A phenylalanine on a helix near the C-terminus is the most distinctive residue of this site on dephospho-CoA kinase from an Elusimicrobiota bacterium. Its partner here is a helical minibinder of 94 residues. All structures and binding changes below come from computer prediction, and none was measured in the lab.

Target: MRLSTKAAAGLAALRRRKLLVGLTGPIGAGKSAALEEFARLGAFTVSADELARAVLTSPACYSRISKQFGPRVFLPDGSLDRKKLAAKVFRDRTARKKLESLLHPLIIEETIALISTTPKKTAIVDAPLLFETGLERHLHLTVCVTAPGKTRRRRCSGRGWPQGEFEARERAQLPAGEKEARADITLDNSGSRAALRARVKTLYGFLKITAER

Starting binder: MDEERRERRKEELRDILGLEDEEMVEKVLELAERLYEFMDEFNEKEAKRLLKRFLERYDIEMTFEEFKEKLKEFFKELREEEREERRRRRRRRR

Predicted complex (target, then binder):
């Protein structure tokens, strides 16, 4: 998958005005906690959940979703039933890839739009499929939040997932070790929240001075 | 850090790096202090990646190794100041 010429140009324009940072990490590593701390310190932040929600609640994608997945993934009022859509693609790798390909351009458009409107000089983006789509090549820096697999599984145990769900979700992604190897910076989250916050503060202090002027 | 100490650090950096622009001296001081803190918690390879962006952004023709070598004494002084502050706090409590 590649970015369109328009999307690449949009990111290039933003790179001239702002420091663009991609945030990634394996399931259960604590990306949301890291993102929250970046926001507290003054960065503009965008989570994968925010991006997905923005795209899937906009009618712009509905005709294509209906064509690909049928009308039954919509509610009677015409809005998308996100639970039905998720269920329909969950066990079907081909369907999941088709949805990802359909949504990816819209997610990038939304990312560019959100960053364009903020006055903040640093943007931290938890974009879906950061390395898988080559989005990282259009950003200044990538950061991978890490934690041991046992720790990540334990942290996910309260999510109400069926047995084997953690392993299934991890297998569907780029391996954690590869994310770490490809990222520019690693944020270790094997310890306390306070330790993570301290590491984010140290990193952001350095990022902030590279983003000013 | 008090104002006297900050001005001393700026003067030292001005001399070490041959800087004439006060705005640049301010930025380099902040960079040096952030690099010191960063290298305490992150590895040198990561520090090199971030410093390269700063040097390129401000058109400073210097490698990470050159920058680190020029600031070697500056970092030594920072470490000594930290140790001195810790000793003063212990003596006041006891």
């Amino acid at each position: 998958m590649r970015l369109s010429t328009k999307a690449a140009a949009g990111l290039a324009a933003l790179r001239r005005r702002k420091l663009l940072v991609g945030l990634t990490g394996p399931i259960g590593a604590g990306k949301s906690a890291a993102l929250e701390e970046f926001a507290r310190l003054g960065a503009f932040t965008v989570s994968a959940d925010e991006l997905a929600r923005a795209v899937l609640t906009s009618p712009a994608c509905y005709s294509r979703i209906s064509k690909q997945f049928g009308p039954r993934v919509f509610l009677p009022d015409g809005s998308l039933d996100r639970k039905k859509l998720a269920a329909k693609v969950f066990r079907d790798r081909t369907a999941r890839k088709k949805l990802e390909s359909l949504l990816h351009p819209l997610i990038i458009e939304e990312t560019i739009a959100l960053i364009s409107t903020t006055p903040k000089k640093t943007a931290i983006v938890d974009a879906p499929l950061l390395f898988e789509t080559g989005l990282e090549r259009h950003l200044h820096l990538t950061v991978c939040v890490t934690a041991p697999g046992k720790t990540r599984r334990r942290r996910c145990s309260g999510r109400g997932w069926p047995q084997g769900e953690f392993e299934a979700r991890e297998r569907a992604q780029l391996p954690a070790g590869e994310k770490e190897a490809r990222a520019d910076i690693t944020l270790d989250n094997s310890g306390s929240r306070a330790a993570l916050r301290a590491r984010v503060k140290t990193l952001y202090g350095f990022l902030k001075i590279t983003a000013e002027r | 850090m008090d104002e006297e100490r900050r001005e001393r650090r700026k003067e030292e950096l001005r001399d070490i790096l041959g800087l004439e622009d006060e705005e640049m001296v301010e930025k380099v001081l902040e960079l040096a202090e952030r690099l010191y803190e960063f290298m305490d918690e992150f590895n040198e390879k990561e520090a090199k990646r971030l410093l390269k962006r700063f040097l390129e952004r401000y058109d400073i023709e210097m490698t990470f190794e050159e920058f680190k070598e020029k600031l070697k004494e500056f970092f030594k002084e920072l470490r000594e100041e930290e140790r001195e502050e810790r000793r003063r706090r212990r003596r006041r409590r006891r």

That phenylalanine is the target's Phe206, and it shares its helix with Thr202, Leu203, Ile209 and Thr210. The site also includes strand residues Ile185 and Thr186, loop residues such as His140 and Asp184, and the stretch from Arg15 to Leu19. Every substitution is in the binder, and each variant is built on and compared with the best design so far.

Q: Does F38L+E41A make the binder bind the target better?

A: No, it is predicted to bind worse. In the binder's second helix, Phe38 lies against the target's Thr202, Leu203 and Phe206, whereas the smaller leucine reaches only Phe206. Ala41 still touches Thr202 but cannot make the glutamate's hydrogen bond to it. Either loss could matter, and the starting design stays.

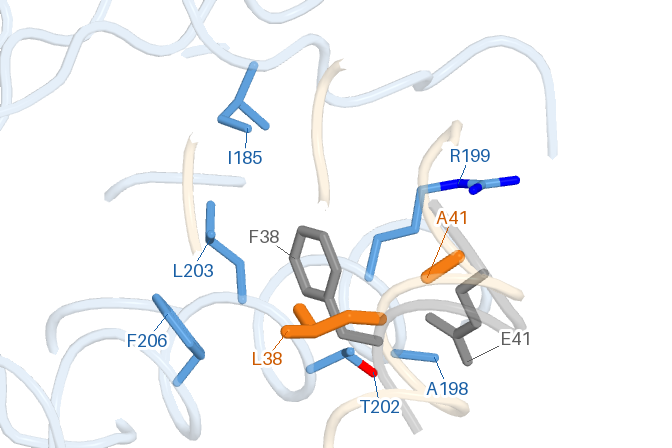
F38L+E41A near the target's Thr202, Leu203 and Phe206, with old side chains gray, new ones orange and target residues blue. Each close-up shows one of several predicted models, with close polar atoms joined by dashes; the discussion ignores those that don't recur across predictions.

Q: Could F38T+K45R give the binder a tighter hold on the target?

A: Yes, the modelled hold is tighter. Thr38 touches only the target's Thr202, while the binder's Phe42 gains contact with Phe206. In the third helix, Lys45 has no steady partner, but arginine, with its longer reach, hydrogen-bonds to the backbone of the target's Ala183. Neither substitution can be credited alone, and both are carried forward.

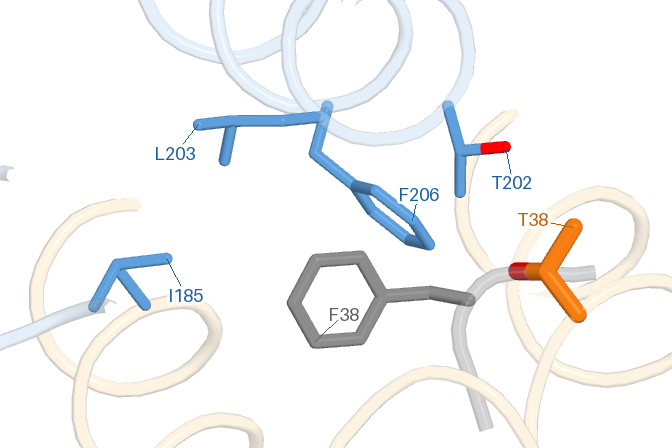
F38T beside the target's Thr202, Leu203 and Phe206.

Q: Does E30G+F54M confer improved recognition of the target?

A: No, predicted recognition worsens sharply, and no reliable bound arrangement emerges. The binder's Glu30 and Phe54 both rest on the target's Ile209. Glycine removes a like charge near the target's Glu212, but it also gives up packing and may destabilize the second helix, while methionine replaces a rigid ring with a flexible chain. The pair is dropped.

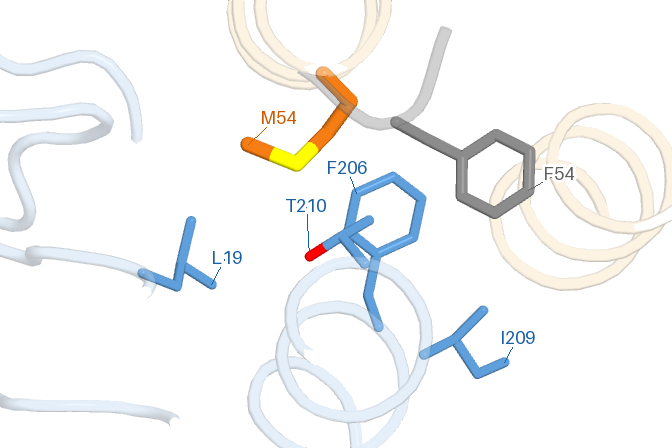
F54M near the target's Phe206, Ile209 and Thr210.

Q: Is F42L deleterious to binding of the target?

A: Yes, it is predicted to be severely deleterious, leaving the binder's placement uncertain. From the loop between the second and third helices, Phe42 covers the target's Thr202, Leu203 and Phe206. Leucine is also hydrophobic, so the result suggests that this patch needs the ring's size or flat shape. Phe42 stays.

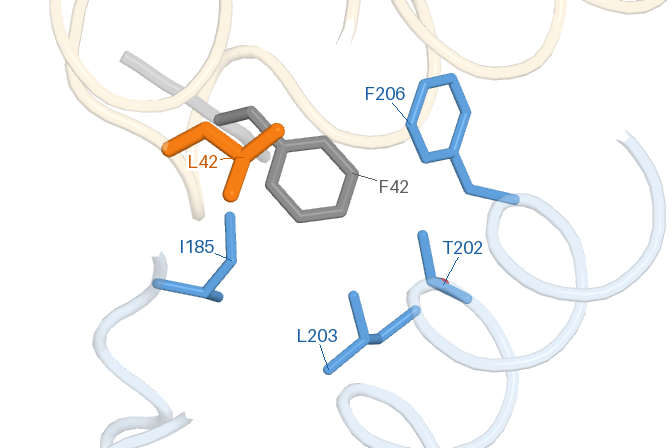
F42L facing the target's Thr202, Leu203 and Phe206.

Q: Does R57Q weaken or strengthen the binder's grip?

A: It weakens the computed grip. Arg57, in the third helix, hydrogen-bonds to the backbone of the target's Arg15, Arg17 and Lys18, and leans on Thr210 and Arg213. The shorter, neutral glutamine bonds to the backbone of Thr210 and stays in touch with Arg213, but loses the link to the N-terminal stretch. That probably explains the decline, and arginine is retained.

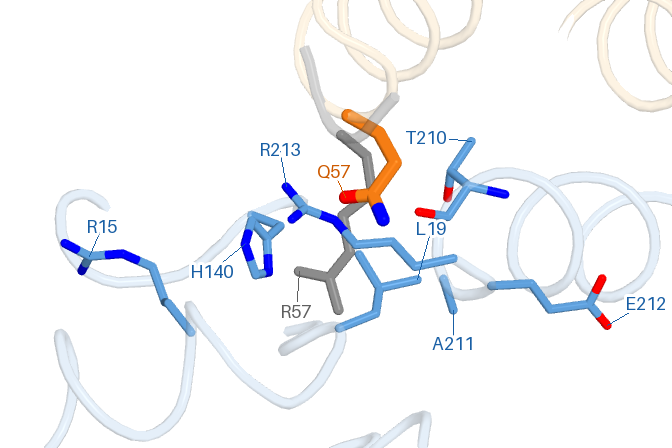
R57Q among the target's Arg15, Thr210 and Arg213.

Q: Where does N43T belong: stronger binder, weaker binder or no change?

A: Stronger binder, by prediction. Neither asparagine nor threonine at this loop position touches the target steadily, so the contacts do not explain the gain. An effect on the loop that carries Phe42 is one possibility. Thr43 joins the best design so far.

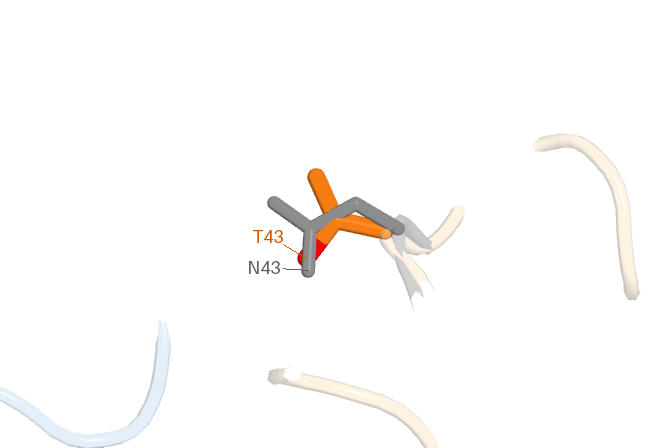
N43T, with no target residue close enough to be drawn.

Q: Does K27A make the binder bind the target better?

A: No, predicted binding stays about the same. Lys27, in the second helix, forms a salt bridge with the target's Glu212, while alanine has no lasting contact. The binder's Glu30 also ceases to sit near Glu212, so a lost attraction may be offset by less repulsion. The substitution is not kept.

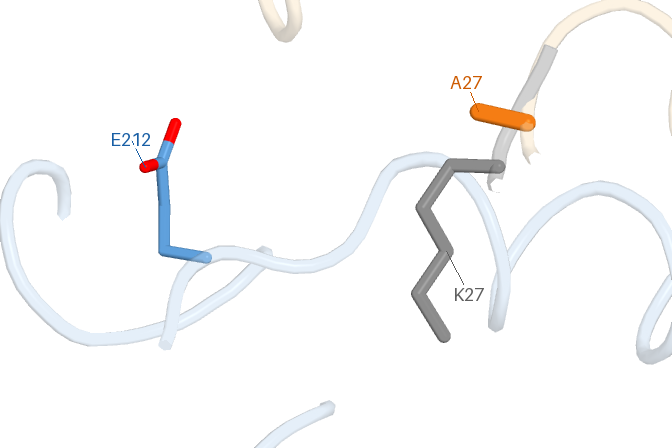
K27A opposite the target's Glu212.

Q: Could Y58G give the binder a tighter hold on the target?

A: No, the expected hold is far looser, with no dependable bound structure. Tyr58, at the end of the third helix, hydrogen-bonds to the backbone of the target's Ile209 and packs against Thr210 and Arg213. Glycine can offer neither the ring nor the hydroxyl, and may also fray the helix. Tyr58 remains.

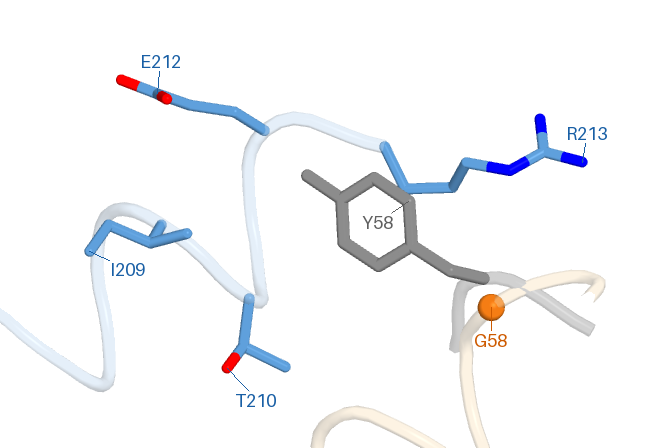
Y58G laid onto the earlier design's pose, near the target's Ile209, Thr210 and Arg213.

Q: Does L50V+R57G confer improved recognition of the target?

A: No, modelled recognition is much worse, and the complex is no longer predicted with confidence. Leu50, in the third helix, fits against the target's Ile185, Leu203 and Phe206, which the shorter valine may struggle to reach. Glycine removes the whole Arg57 side chain, whose replacement by glutamine is already unfavorable. Valine's share of the damage is unknown, and both substitutions are discarded.

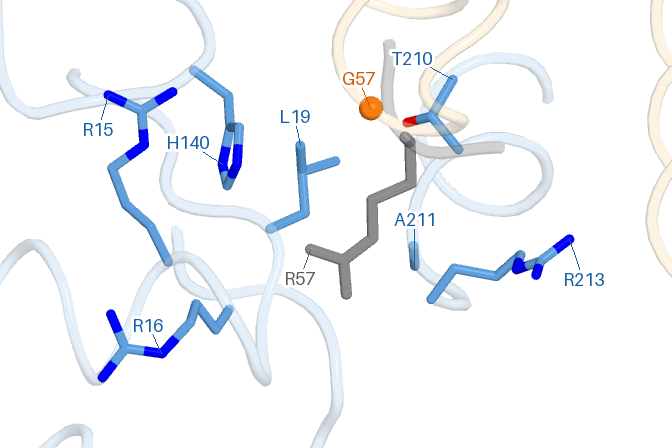
R57G near the target's Arg15, Thr210 and Arg213.

Q: Is F54Y deleterious to binding of the target?

A: Yes, the prediction is strongly deleterious and gives no trustworthy placement. Tyrosine adds only a hydroxyl to the third-helix ring that rests on the target's Ile209. A snug, nonpolar space may have no room or bonding partner for it, and a strict shape requirement would also fit the result for the methionine variant. Phe54 stays.

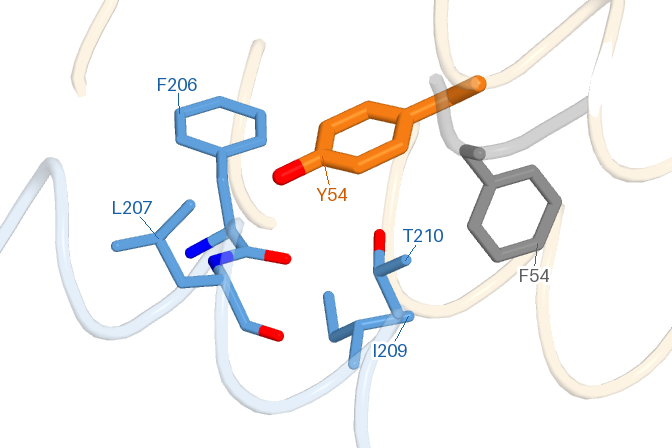
F54Y beside the target's Phe206, Leu207, Ile209 and Thr210.

Q: Does E41G+E46R weaken or strengthen the binder's grip?

A: It greatly weakens the predicted grip, and the bound position becomes unclear. The binder's Glu41 hydrogen-bonds to the target's Thr202, while Glu46, in the third helix, lies on Ile185 and bonds to the backbone of Thr186. Glycine deletes the first side chain, and arginine turns the second from a hydrogen-bond acceptor into a positively charged donor. Either could be responsible, and both glutamates are retained.

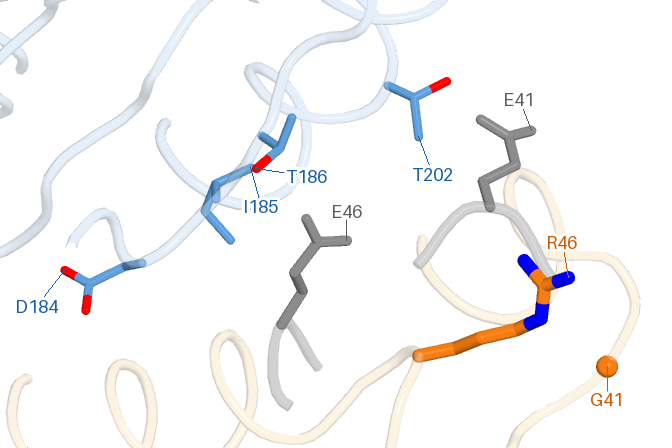
E41G+E46R laid onto the earlier design's pose, near the target's Asp184, Ile185, Thr186 and Thr202.

Q: Where does R53V belong: stronger binder, weaker binder or no change?

A: Stronger binder, as computed. Arg53, in the third helix, touches the target's His140 and Leu141 and hydrogen-bonds to the His140 backbone. Valine simply rests on His140, and the binder's Arg49 takes over the bond. That handover also occurs with K27A without a gain, so the benefit may come instead from having a compact, uncharged side chain here. Val53 is carried forward.

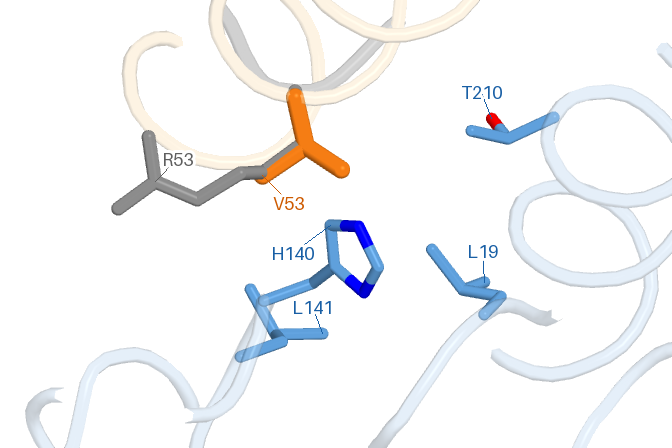
R53V near the target's Leu19, His140, Leu141 and Thr210.

Q: Does D21E make the binder bind the target better?

A: No, modelled binding is about the same. This binder loop position has no steady target contact with either acid, so the extra methylene probably has little to act on. Asp21 stays.

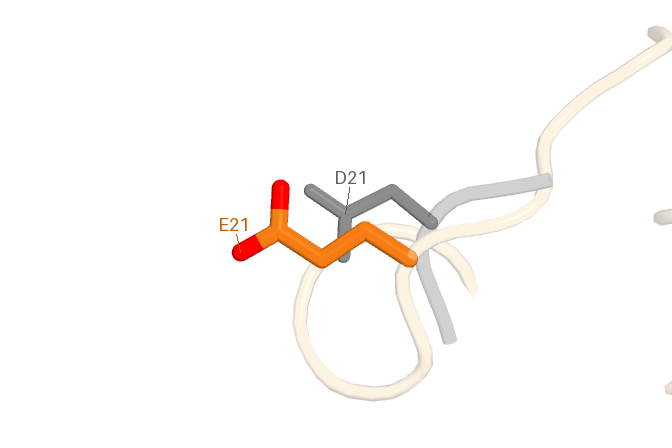
D21E, with no target residue near enough to be drawn.

Q: Could D59E give the binder a tighter hold on the target?

A: No, the predicted hold stays similar. Asp59, in the loop after the third helix, forms a salt bridge with the target's Arg213, whereas the longer glutamate only grazes it. This ion pair at the chain's tip appears to add little. The substitution is not adopted.

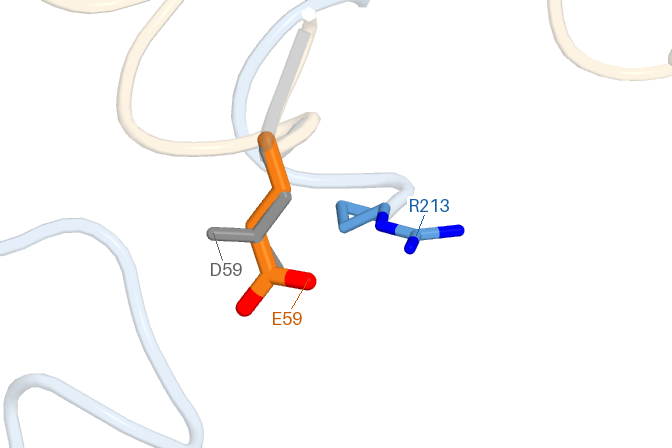
D59E next to the target's Arg213.

Q: Does R34K confer improved recognition of the target?

A: No, computed recognition is essentially unaffected. Arg34, in the second helix, stretches across the target's Gly205, Phe206 and Ile209, and lysine keeps all of these but Ile209. Either long, basic side chain seems able to cover this surface. Arg34 remains.

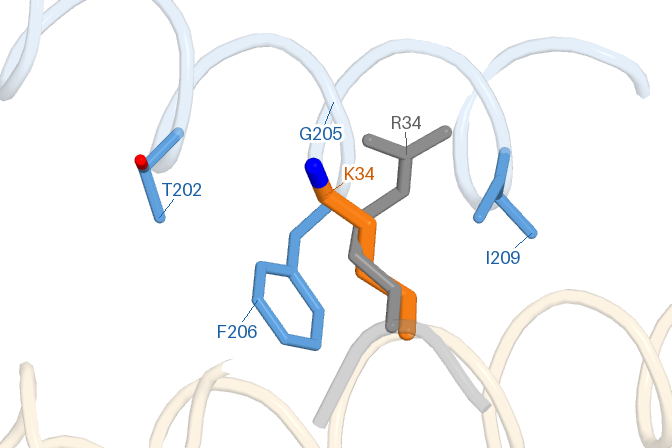
R34K over the target's Gly205, Phe206 and Ile209.

Q: Is T38L+Y58F deleterious to binding of the target?

A: Yes, it is predicted to be deleterious. Leu38 keeps threonine's contact with the target's Thr202 and adds Phe206, but the binder's Phe42 loses Phe206, and Arg45 loses its bond to Ala183. Phe58 preserves the packing on Thr210 and Arg213 but lacks the hydroxyl to bond with the Ile209 backbone. Displacement of Phe42 and the missing hydroxyl are both plausible causes, and neither substitution is kept.

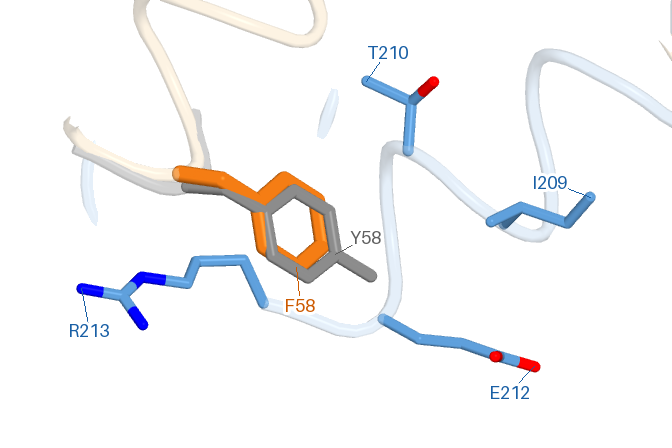
Y58F beside the target's Ile209, Thr210 and Arg213.

The best design overall carries F38T+N43T+K45R+R53V. It is predicted to bind far better than the starting binder, with a confidently modelled interface.

Final binder: MDEERRERRKEELRDILGLEDEEMVEKVLELAERLYETMDEFTEREAKRLLKVFLERYDIEMTFEEFKEKLKEFFKELREEEREERRRRRRRRR

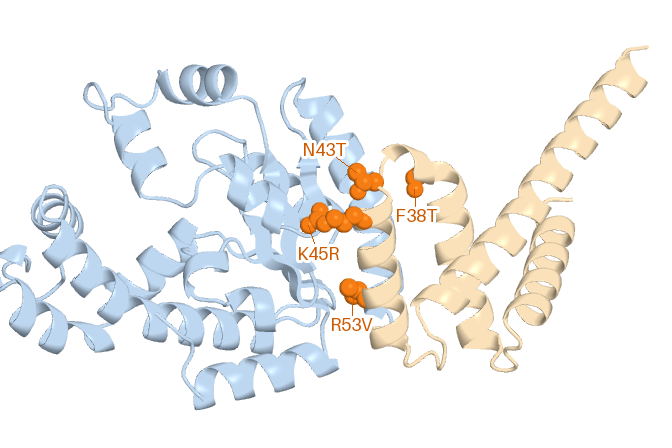
The whole final complex, with the target pale blue, the binder pale orange and the side chains that differ from the start as orange spheres.

For this target, the predictions favor hydrophobic cover on the helix around Phe206. The clearest preferences are for phenylalanine at binder position 42, over Thr202, Leu203 and Phe206, and at 54, beside Ile209 and Thr210. Leu31, Leu35 and Leu50 complete the packing, and either arginine or lysine serves at 34.

Around that core, they favor side chains that bond to the target's backbone: Arg57 reaching the Arg15 to Lys18 stretch, and Tyr58 reaching Ile209. Valine is preferred to arginine at 53 and, for reasons the contacts leave open, threonine to asparagine at 43. Thr38 with Arg45 is favored as a pair, while support for Glu41, Glu46 and Leu50 comes only from combined substitutions.

The changes to avoid are leucine at 42, tyrosine at 54, a shorter side chain at 57 and loss of the side chain at 58. Every variant that introduces glycine at the interface fares much worse in prediction, whereas the outlying salt bridges to the target's Glu212 and Arg213 each appear dispensable.